# A nanobody against TIS1421-transposase protein A

The site on TIS1421-transposase protein A, from the Burkholderia cepacia complex, posed a mixed chemical problem. Aromatic and aliphatic side chains lay among acidic residues, arginines and the amino terminus, so a partner had to cover nonpolar surface while satisfying the polar groups around it. All structures and binding effects described here were computed, not measured.

Target sequence: MYISDQVWSAITDYFDQAHARHRGRGRPRVSRRAVLSGIVSVLLEDMPWGDLPTRQFKVSGNTCWRQFREWVQTGTWSEIVDVLKAAWSQYGRIQWATLLTQAATKRIERMEARRPRQEK

Starting nanobody: EVQLVESGGGLVQPGGSLRLSCTTSTSSFSKLVLGWYRQAPGKQRELVASIFRRGRKLYADSMKGRFTISRDNARNTVFLEMNNLTTEDTAVYYCNAQVFDDDGDLVDYWGQGTQVTVSS

This is the structural model for those sequences.
Amino acid sequence: MYISDQVWSAITDYFDQAHARHRGRGRPRVSRRAVLSGIVSVLLEDMPWGDLPTRQFKVSGNTCWRQFREWVQTGTWSEIVDVLKAAWSQYGRIQWATLLTQAATKRIERMEARRPRQEK
Amino acid sequence: EVQLVESGGGLVQPGGSLRLSCTTSTSSFSKLVLGWYRQAPGKQRELVASIFRRGRKLYADSMKGRFTISRDNARNTVFLEMNNLTTEDTAVYYCNAQVFDDDGDLVDYWGQGTQVTVSS
Repeated sequence: MYISDQVWSAITDYFDQAHARHRGRGRPRVSRRAVLSGIVSVLLEDMPWGDLPTRQFKVSGNTCWRQFREWVQTGTWSEIVDVLKAAWSQYGRIQWATLLTQAATKRIERMEARRPRQEK
Repeated sequence: EVQLVESGGGLVQPGGSLRLSCTTSTSSFSKLVLGWYRQAPGKQRELVASIFRRGRKLYADSMKGRFTISRDNARNTVFLEMNNLTTEDTAVYYCNAQVFDDDGDLVDYWGQGTQVTVSS
């Protein structure tokens, strides 16, 4: 959801150029597109991670939460947001990137503050 | 397939107000991400407002405080209430719906548009 074929192509093109990797010999067990789609859906729709429909997204909310945390910690998340901003601007949806950034910031602040809230 | 029908456009004086409506003919209205876009002659189509499945709203910066998006799931209708209109708001306004198909691909549906003209 939210990650069209064209938007996903921009993500993969960026990471292929920026992180010049040799081709892997196996395929990933979990689709990175599916994980990204889940993260973006949780953030834009303001849903609990546990409410992510696993059948529709083919990944769990817990998987998305763990990948989101890792991407934030490594700086990868900010790079992804920059690519999404550029891609969405071509479809008149640049404000989605602004909302995504605001939503992600709130989730990151809550994690660092360790507030007494259920994450579900 | 989602069909979208806009209404409520017309001619209005600067400072005036209009309410646009968009009705859909789908049994899955509550699962749609809905939006209003506009296109003035010779310009690219731009986002006016989005309303997400769980009710989170997003507005383009120039529309903040003047425009309100809302949805009525019981009537399969999305609204755009426009206040304090100026000649710069003159455009064709398009209703948009986004839905994920069974394969998880994002599909956009567009209405035919309704003309809004702000003229003194």

Numbering is sequential along each chain, not by an antibody scheme. At the start, the binder's CDR2 loop placed Phe52 among target Tyr2, Leu44, Trp96 and Leu99, while its Arg53, Arg54 and Arg56 formed salt bridges with target Glu45, Asp51 and Asp46. In CDR3, binder Asp108 paired with target Arg93. Each round applied swaps to the running best and was judged against it.

## Round 1: F52W/R56Q

F52W/R56Q was predicted to be advantageous and became the running best. The binder settled differently, with Trp52 keeping phenylalanine's nonpolar partners but leaving target Glu45. Gln56 gave up arginine's salt bridge to target Asp46 and hydrogen-bonded to the backbone of Leu44 instead of Leu43. Neither swap could be credited separately.

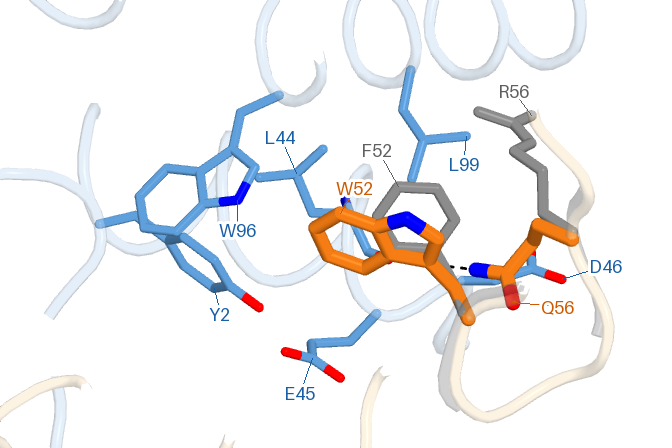
F52W/R56Q near target Tyr2, Leu44, Asp46 and Trp96, the old binder laid onto the new pose, with old side chains gray, new ones orange and target residues blue. Each close-up shows one of several predicted models, with close polar atoms joined by dashes; the discussion ignores those that don't recur across predictions.

## Round 2: L58S/Q98I/D108W

L58S/Q98I/D108W ranked far lower, and no reliable complex emerged. In the running best, binder Leu58 had rested against target Gln95 and Thr98, Gln98 had grazed Trp96, and Asp108 had paired with Arg93. Losing nonpolar contact and a salt bridge together plausibly contributed.

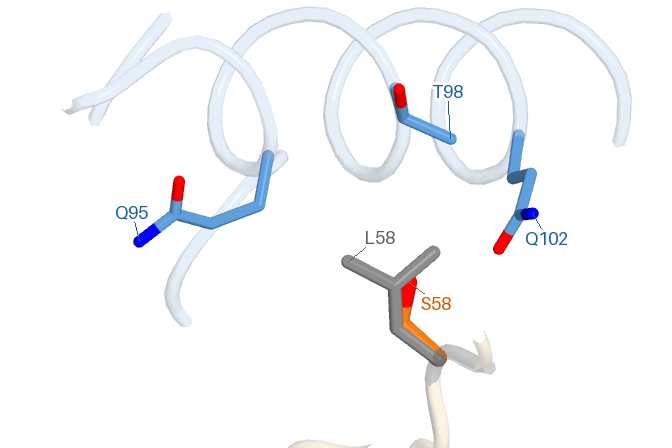
L58S near target Gln95, Thr98 and Gln102, the variant laid onto the earlier pose.

## Round 3: L58N/Q98D/L106Y

A large predicted loss followed L58N/Q98D/L106Y, again without a trustworthy binding arrangement. Binder position 58 turned polar, position 98 became charged, and a bulky ring replaced Leu106, which had lain against target Arg93 and Trp96. Any of these might have been responsible.

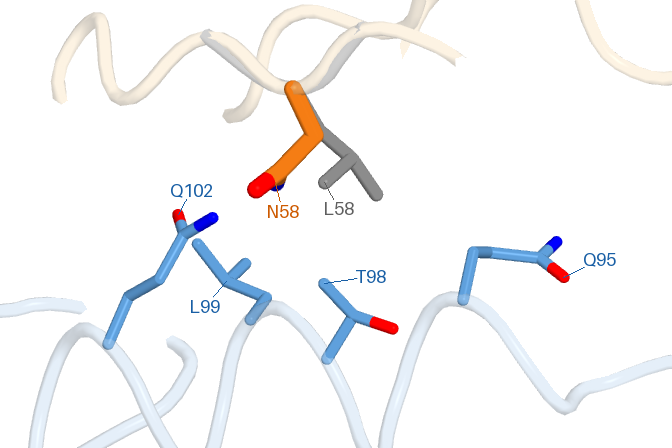
L58N near target Gln95, Thr98 and Leu99, the variant laid onto the earlier pose.

## Round 4: L106V

L106V gave a better predicted binder and was carried forward. Valine met target Arg93 and Trp96 just as leucine had. The unchanged partners did not explain the gain, although a shorter, beta-branched side chain may have fitted this part of CDR3 more comfortably.

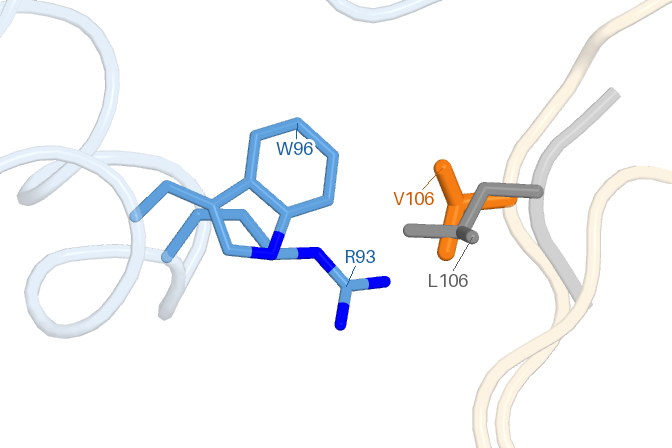
L106V beside target Arg93 and Trp96.

## Round 5: G104Y

G104Y was expected to hurt and was set aside. Binder Gly104 had made a backbone-to-backbone hydrogen bond with target Met1, whereas tyrosine only leaned against that residue. Glycine adopts backbone angles that other residues resist, which may have suited this stretch of loop.

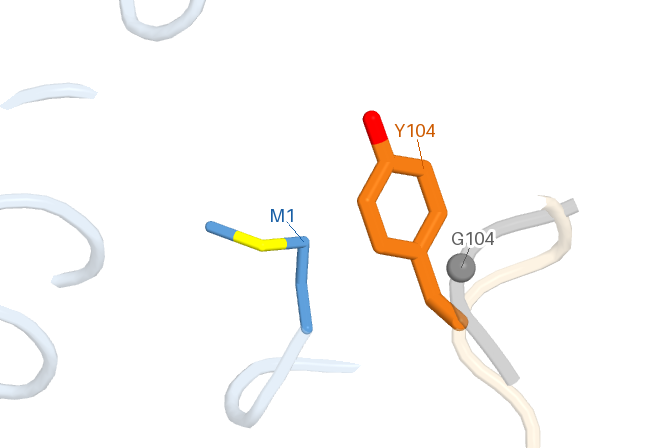
G104Y beside target Met1.

## Round 6: W52F/G104Y

W52F/G104Y also ranked lower. Phe52 retained tryptophan's partners, but Tyr104 lost glycine's bond to target Met1 and found no lasting replacement. Binder Arg53 and Arg54 also lost hydrogen bonds. Since G104Y had been unfavorable alone, the result said little about phenylalanine.

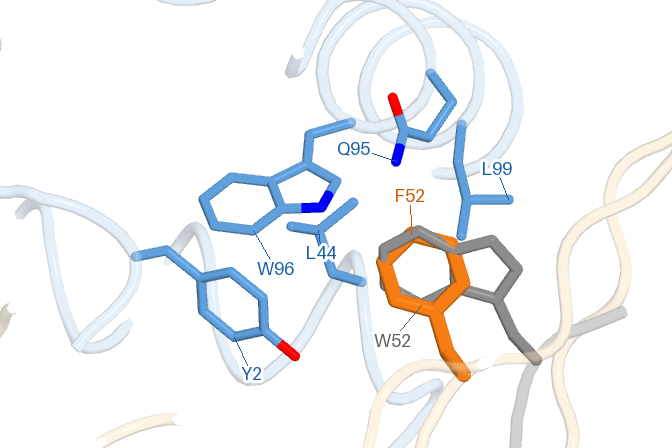
W52F among target Tyr2, Leu44, Trp96 and Leu99.

## Round 7: L58S/V106F/D108P

L58S/V106F/D108P was predicted to be severely damaging and could not be docked with confidence. Serine shortened the binder side chain facing target Gln95 and Thr98, phenylalanine added bulk beside Trp96, and proline removed the carboxylate paired with Arg93. Their effects were inseparable.

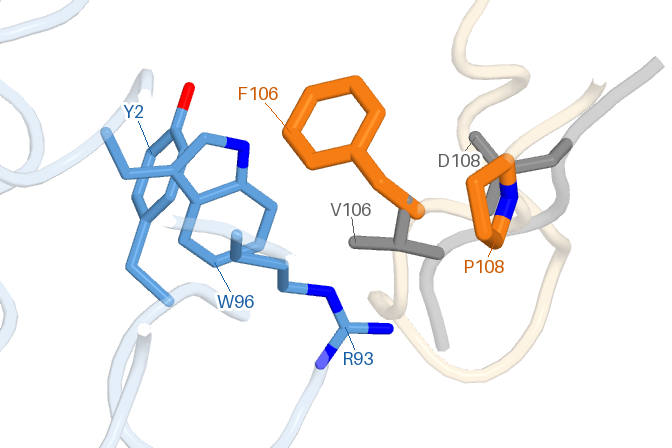
V106F/D108P near target Tyr2, Arg93 and Trp96.

## Round 8: W52F/D105S/V106T

W52F/D105S/V106T ranked higher and became the running best. Phe52 kept the same nonpolar neighbors, and Ser105 brushed target Ser4 where aspartate had made no persistent contact. Threonine, shaped like valine but bearing a hydroxyl, stayed against target Trp96 and hydrogen-bonded to Arg93. The gain belonged to the combination, and came despite binder Gly104 losing its bond to target Met1.

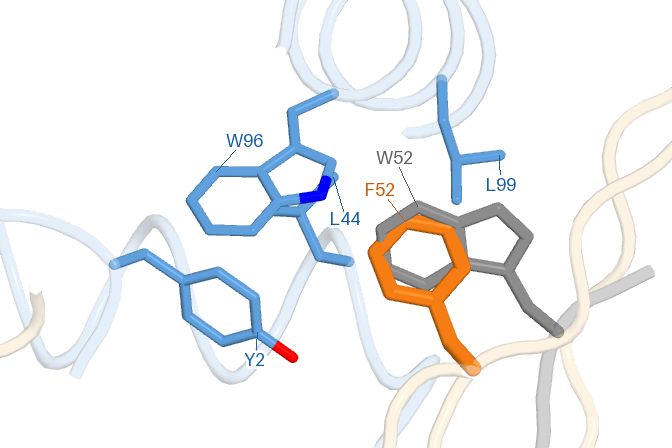
W52F amid target Tyr2, Leu44, Trp96 and Leu99.

## Round 9: F52W

F52W alone produced a much poorer predicted binder. The larger ring reached the same target residues, but binder Arg54 lost its salt bridge to target Asp51, and Gln56 its bond to the Leu43 backbone. Tryptophan had been part of the gain in round 1, so its cost apparently depended on context: here its bulk may have displaced neighboring polar contacts.

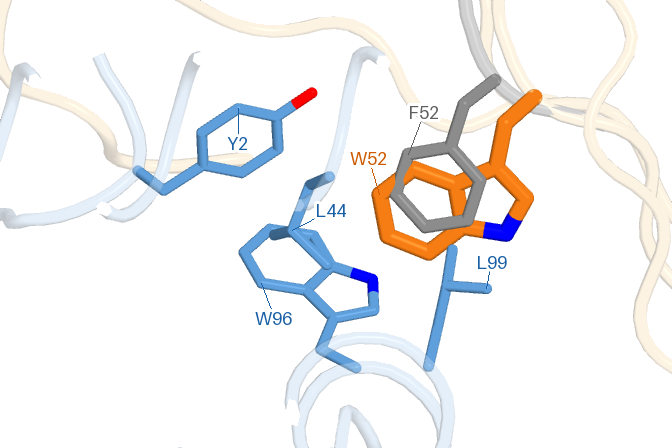
F52W among target Tyr2, Leu44, Trp96 and Leu99.

## Round 10: G104Y/T106V

G104Y/T106V brought a large predicted loss. Tyr104 lay against target Met1 and Arg33, replacing glycine's faint contact with the amino terminus, while Val106 lacked threonine's hydrogen bond to Arg93. Binder Asp103 moved from target Ser4 and Asp5 to the Met1 backbone, suggesting a rearranged loop.

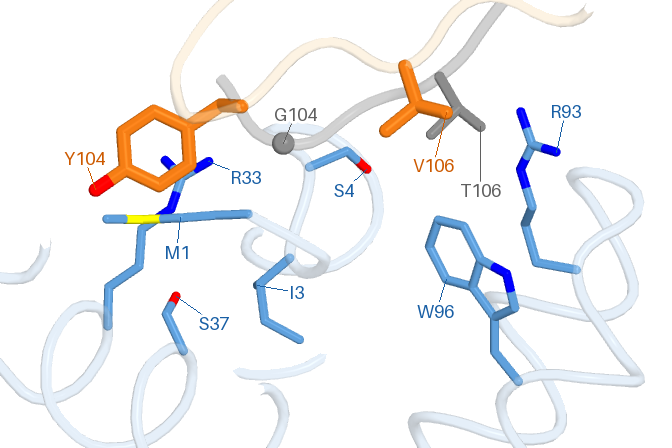
G104Y/T106V near target Met1, Arg33, Arg93 and Trp96.

## Round 11: F52W/D103S/V107N

F52W/D103S/V107N ranked far lower. Trp52 kept the ring's partners, but the CDR2 polar contacts lost in round 9 disappeared again. Ser103 merely grazed target Met1, abandoning aspartate's contacts with Ser4, Asp5 and Arg33, and Asn107 lost valine's slight touch on Arg93. Tryptophan alone could have accounted for the decline.

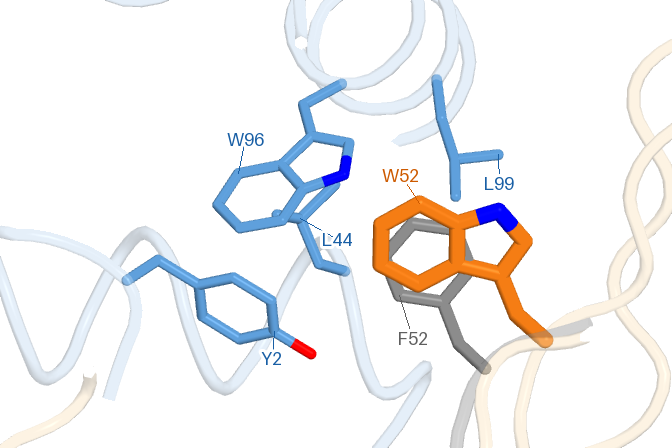
F52W beside target Tyr2, Leu44, Trp96 and Leu99.

## Round 12: S50R/D108E

S50R/D108E was expected to hurt greatly, and its placement on the target was uncertain. Binder Ser50 had only skimmed target Gln95, so arginine may have crowded the interface. Glutamate preserved the charge with which Asp108 had engaged target Arg93 but lengthened its reach. Neither swap was tested alone.

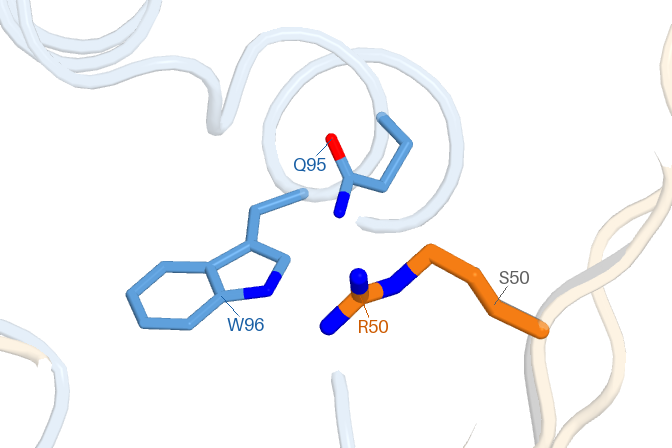
S50R near target Gln95 and Trp96, the variant laid onto the earlier pose.

## Round 13: T106V

By itself, T106V was predicted to be strongly damaging. Valine still touched target Trp96 and Arg93, but could hydrogen-bond to the arginine only through its backbone. Binder Asp103 also let go of target Ser4 and the Asp5 backbone. Because the two side chains are nearly the same shape, the comparison pointed to threonine's hydroxyl, which may have steadied CDR3.

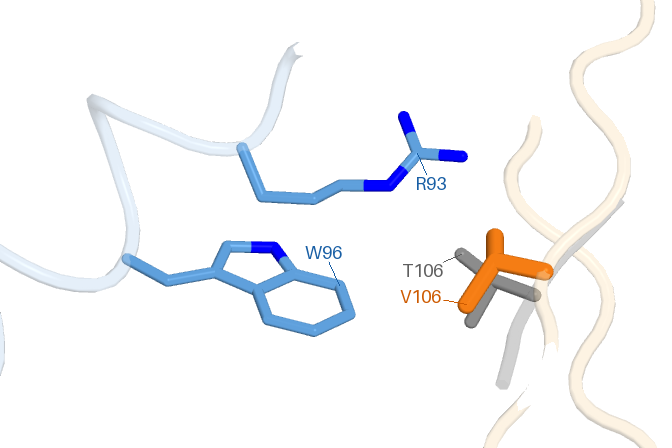
T106V beside target Arg93 and Trp96.

## Round 14: Q56R

Q56R made a far poorer predicted binder. Arginine kept glutamine's hydrogen bonds to the backbone of target Leu43 and Leu44, but formed no salt bridge with Asp46. The binder repositioned, gaining contacts through Val33 and Tyr37 while its Gln98 and Asp103 lost hydrogen bonds to target Trp96 and Asp5. The longer side chain seemed to favor a seating that served CDR3 less well.

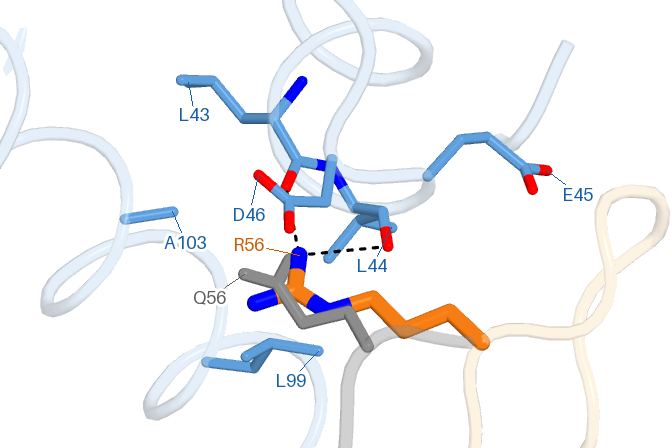
Q56R near target Leu43, Leu44, Glu45 and Asp46.

## Round 15: T106M

With T106M, the design ranked far lower. Methionine left target Arg93 and Trp96 and made only glancing contact with Met1. The binder moved, and its Gln98 lost its hold on the same arginine and tryptophan. A long side chain without a hydroxyl apparently could not anchor the loop there.

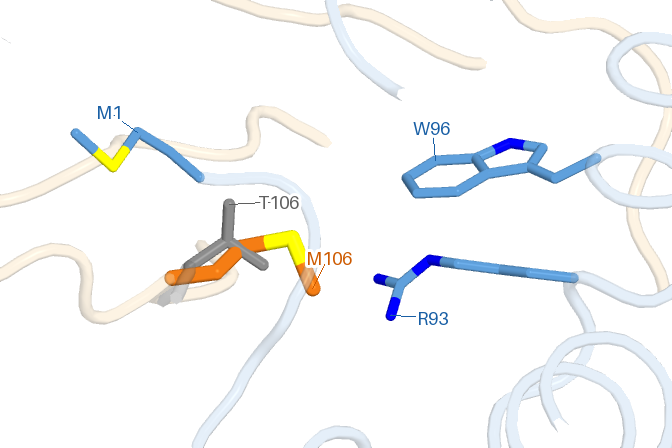
T106M near target Met1, Arg93 and Trp96, the old binder laid onto the new pose.

## Round 16: D103P

D103P led to a predicted loss. Proline removed a like-charge approach to target Asp5, but also aspartate's hydrogen bonds to that residue's backbone and to Arg33. Binder Thr106 lost target Arg93 and Trp96, and new bonds from binder Gln98 and Phe100 did not compensate. The rigid ring probably reshaped CDR3.

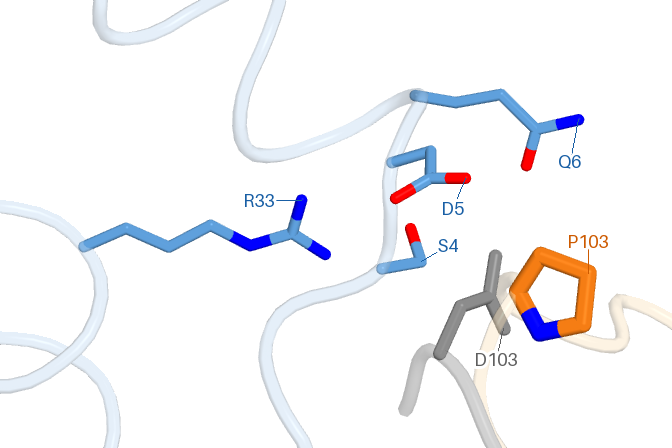
D103P near target Ser4, Asp5 and Arg33.

## Round 17: R53P/T106V/V107N

R53P/T106V/V107N was predicted to be highly damaging. Pro53 still touched target Glu45 but could not form arginine's salt bridge. In an altered binding orientation, Val106 left target Arg93 and Trp96 for Met1, Ile3 and Ser4, while Asn107 held no stable contact. T106V had been costly alone, leaving the other swaps' effects unresolved.

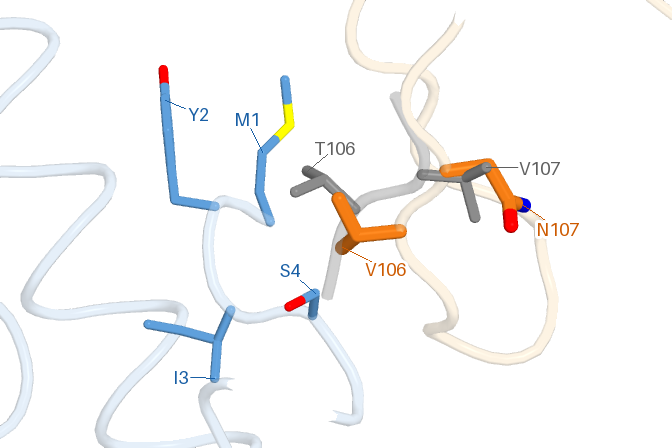
T106V/V107N near target Met1, Ile3 and Ser4, the old binder laid onto the new pose.

## Round 18: F52L

F52L ranked far lower. Leucine retained target Leu44 and Leu99 but lost the aromatic partners Tyr2 and Trp96. Binder Arg54 also lost its salt bridge to target Asp51, and Gln56 its bond to the Leu43 backbone. A flat ring seemed necessary to span this patch.

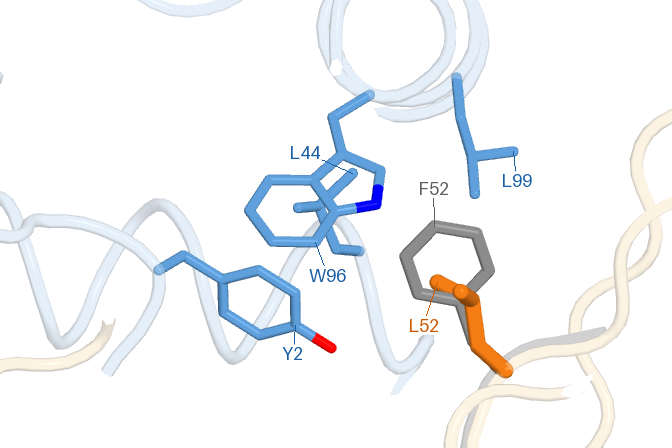
F52L among target Tyr2, Leu44, Trp96 and Leu99.

## What the target wants from a binder

The best design overall came from round 8 and differed from the start by R56Q/D105S/L106T. It was a far better predicted binder than the starting nanobody, with a confidently modelled interface.

Final nanobody: EVQLVESGGGLVQPGGSLRLSCTTSTSSFSKLVLGWYRQAPGKQRELVASIFRRGQKLYADSMKGRFTISRDNARNTVFLEMNNLTTEDTAVYYCNAQVFDDDGSTVDYWGQGTQVTVSS

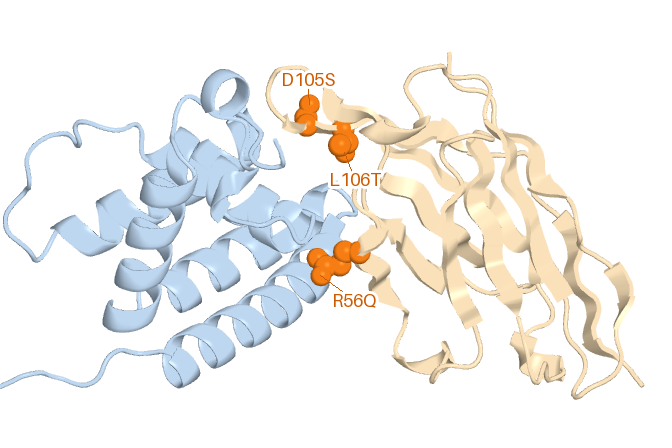
The whole final complex, target pale blue and binder pale orange, with side chains differing from the start as orange spheres.

In CDR2, the predictions favored phenylalanine at 52, spanning target Tyr2, Leu44, Trp96 and Leu99, and neutral glutamine at 56, bonding to the Leu43 and Leu44 backbone. Binder Arg53 and Arg54 complemented target Glu45 and Asp51, although neither was tested alone.

In CDR3, they favored small, hydroxyl-bearing threonine at 106 against target Arg93 and Trp96, aspartate over proline at 103, and glycine over tyrosine at 104. Binder Leu58, Gln98 and Asp108 also engaged the target helix around Arg93 and Trp96. Every variant altering them lost heavily in the predictions, but always with other swaps present. The contribution of binder Ser105 was never isolated.

In the final setting, the predictions argued against tryptophan or leucine at 52, arginine at 56, and valine or methionine at 106. They favored a close fit that preserved the surrounding hydrogen bonds over added bulk or positive charge.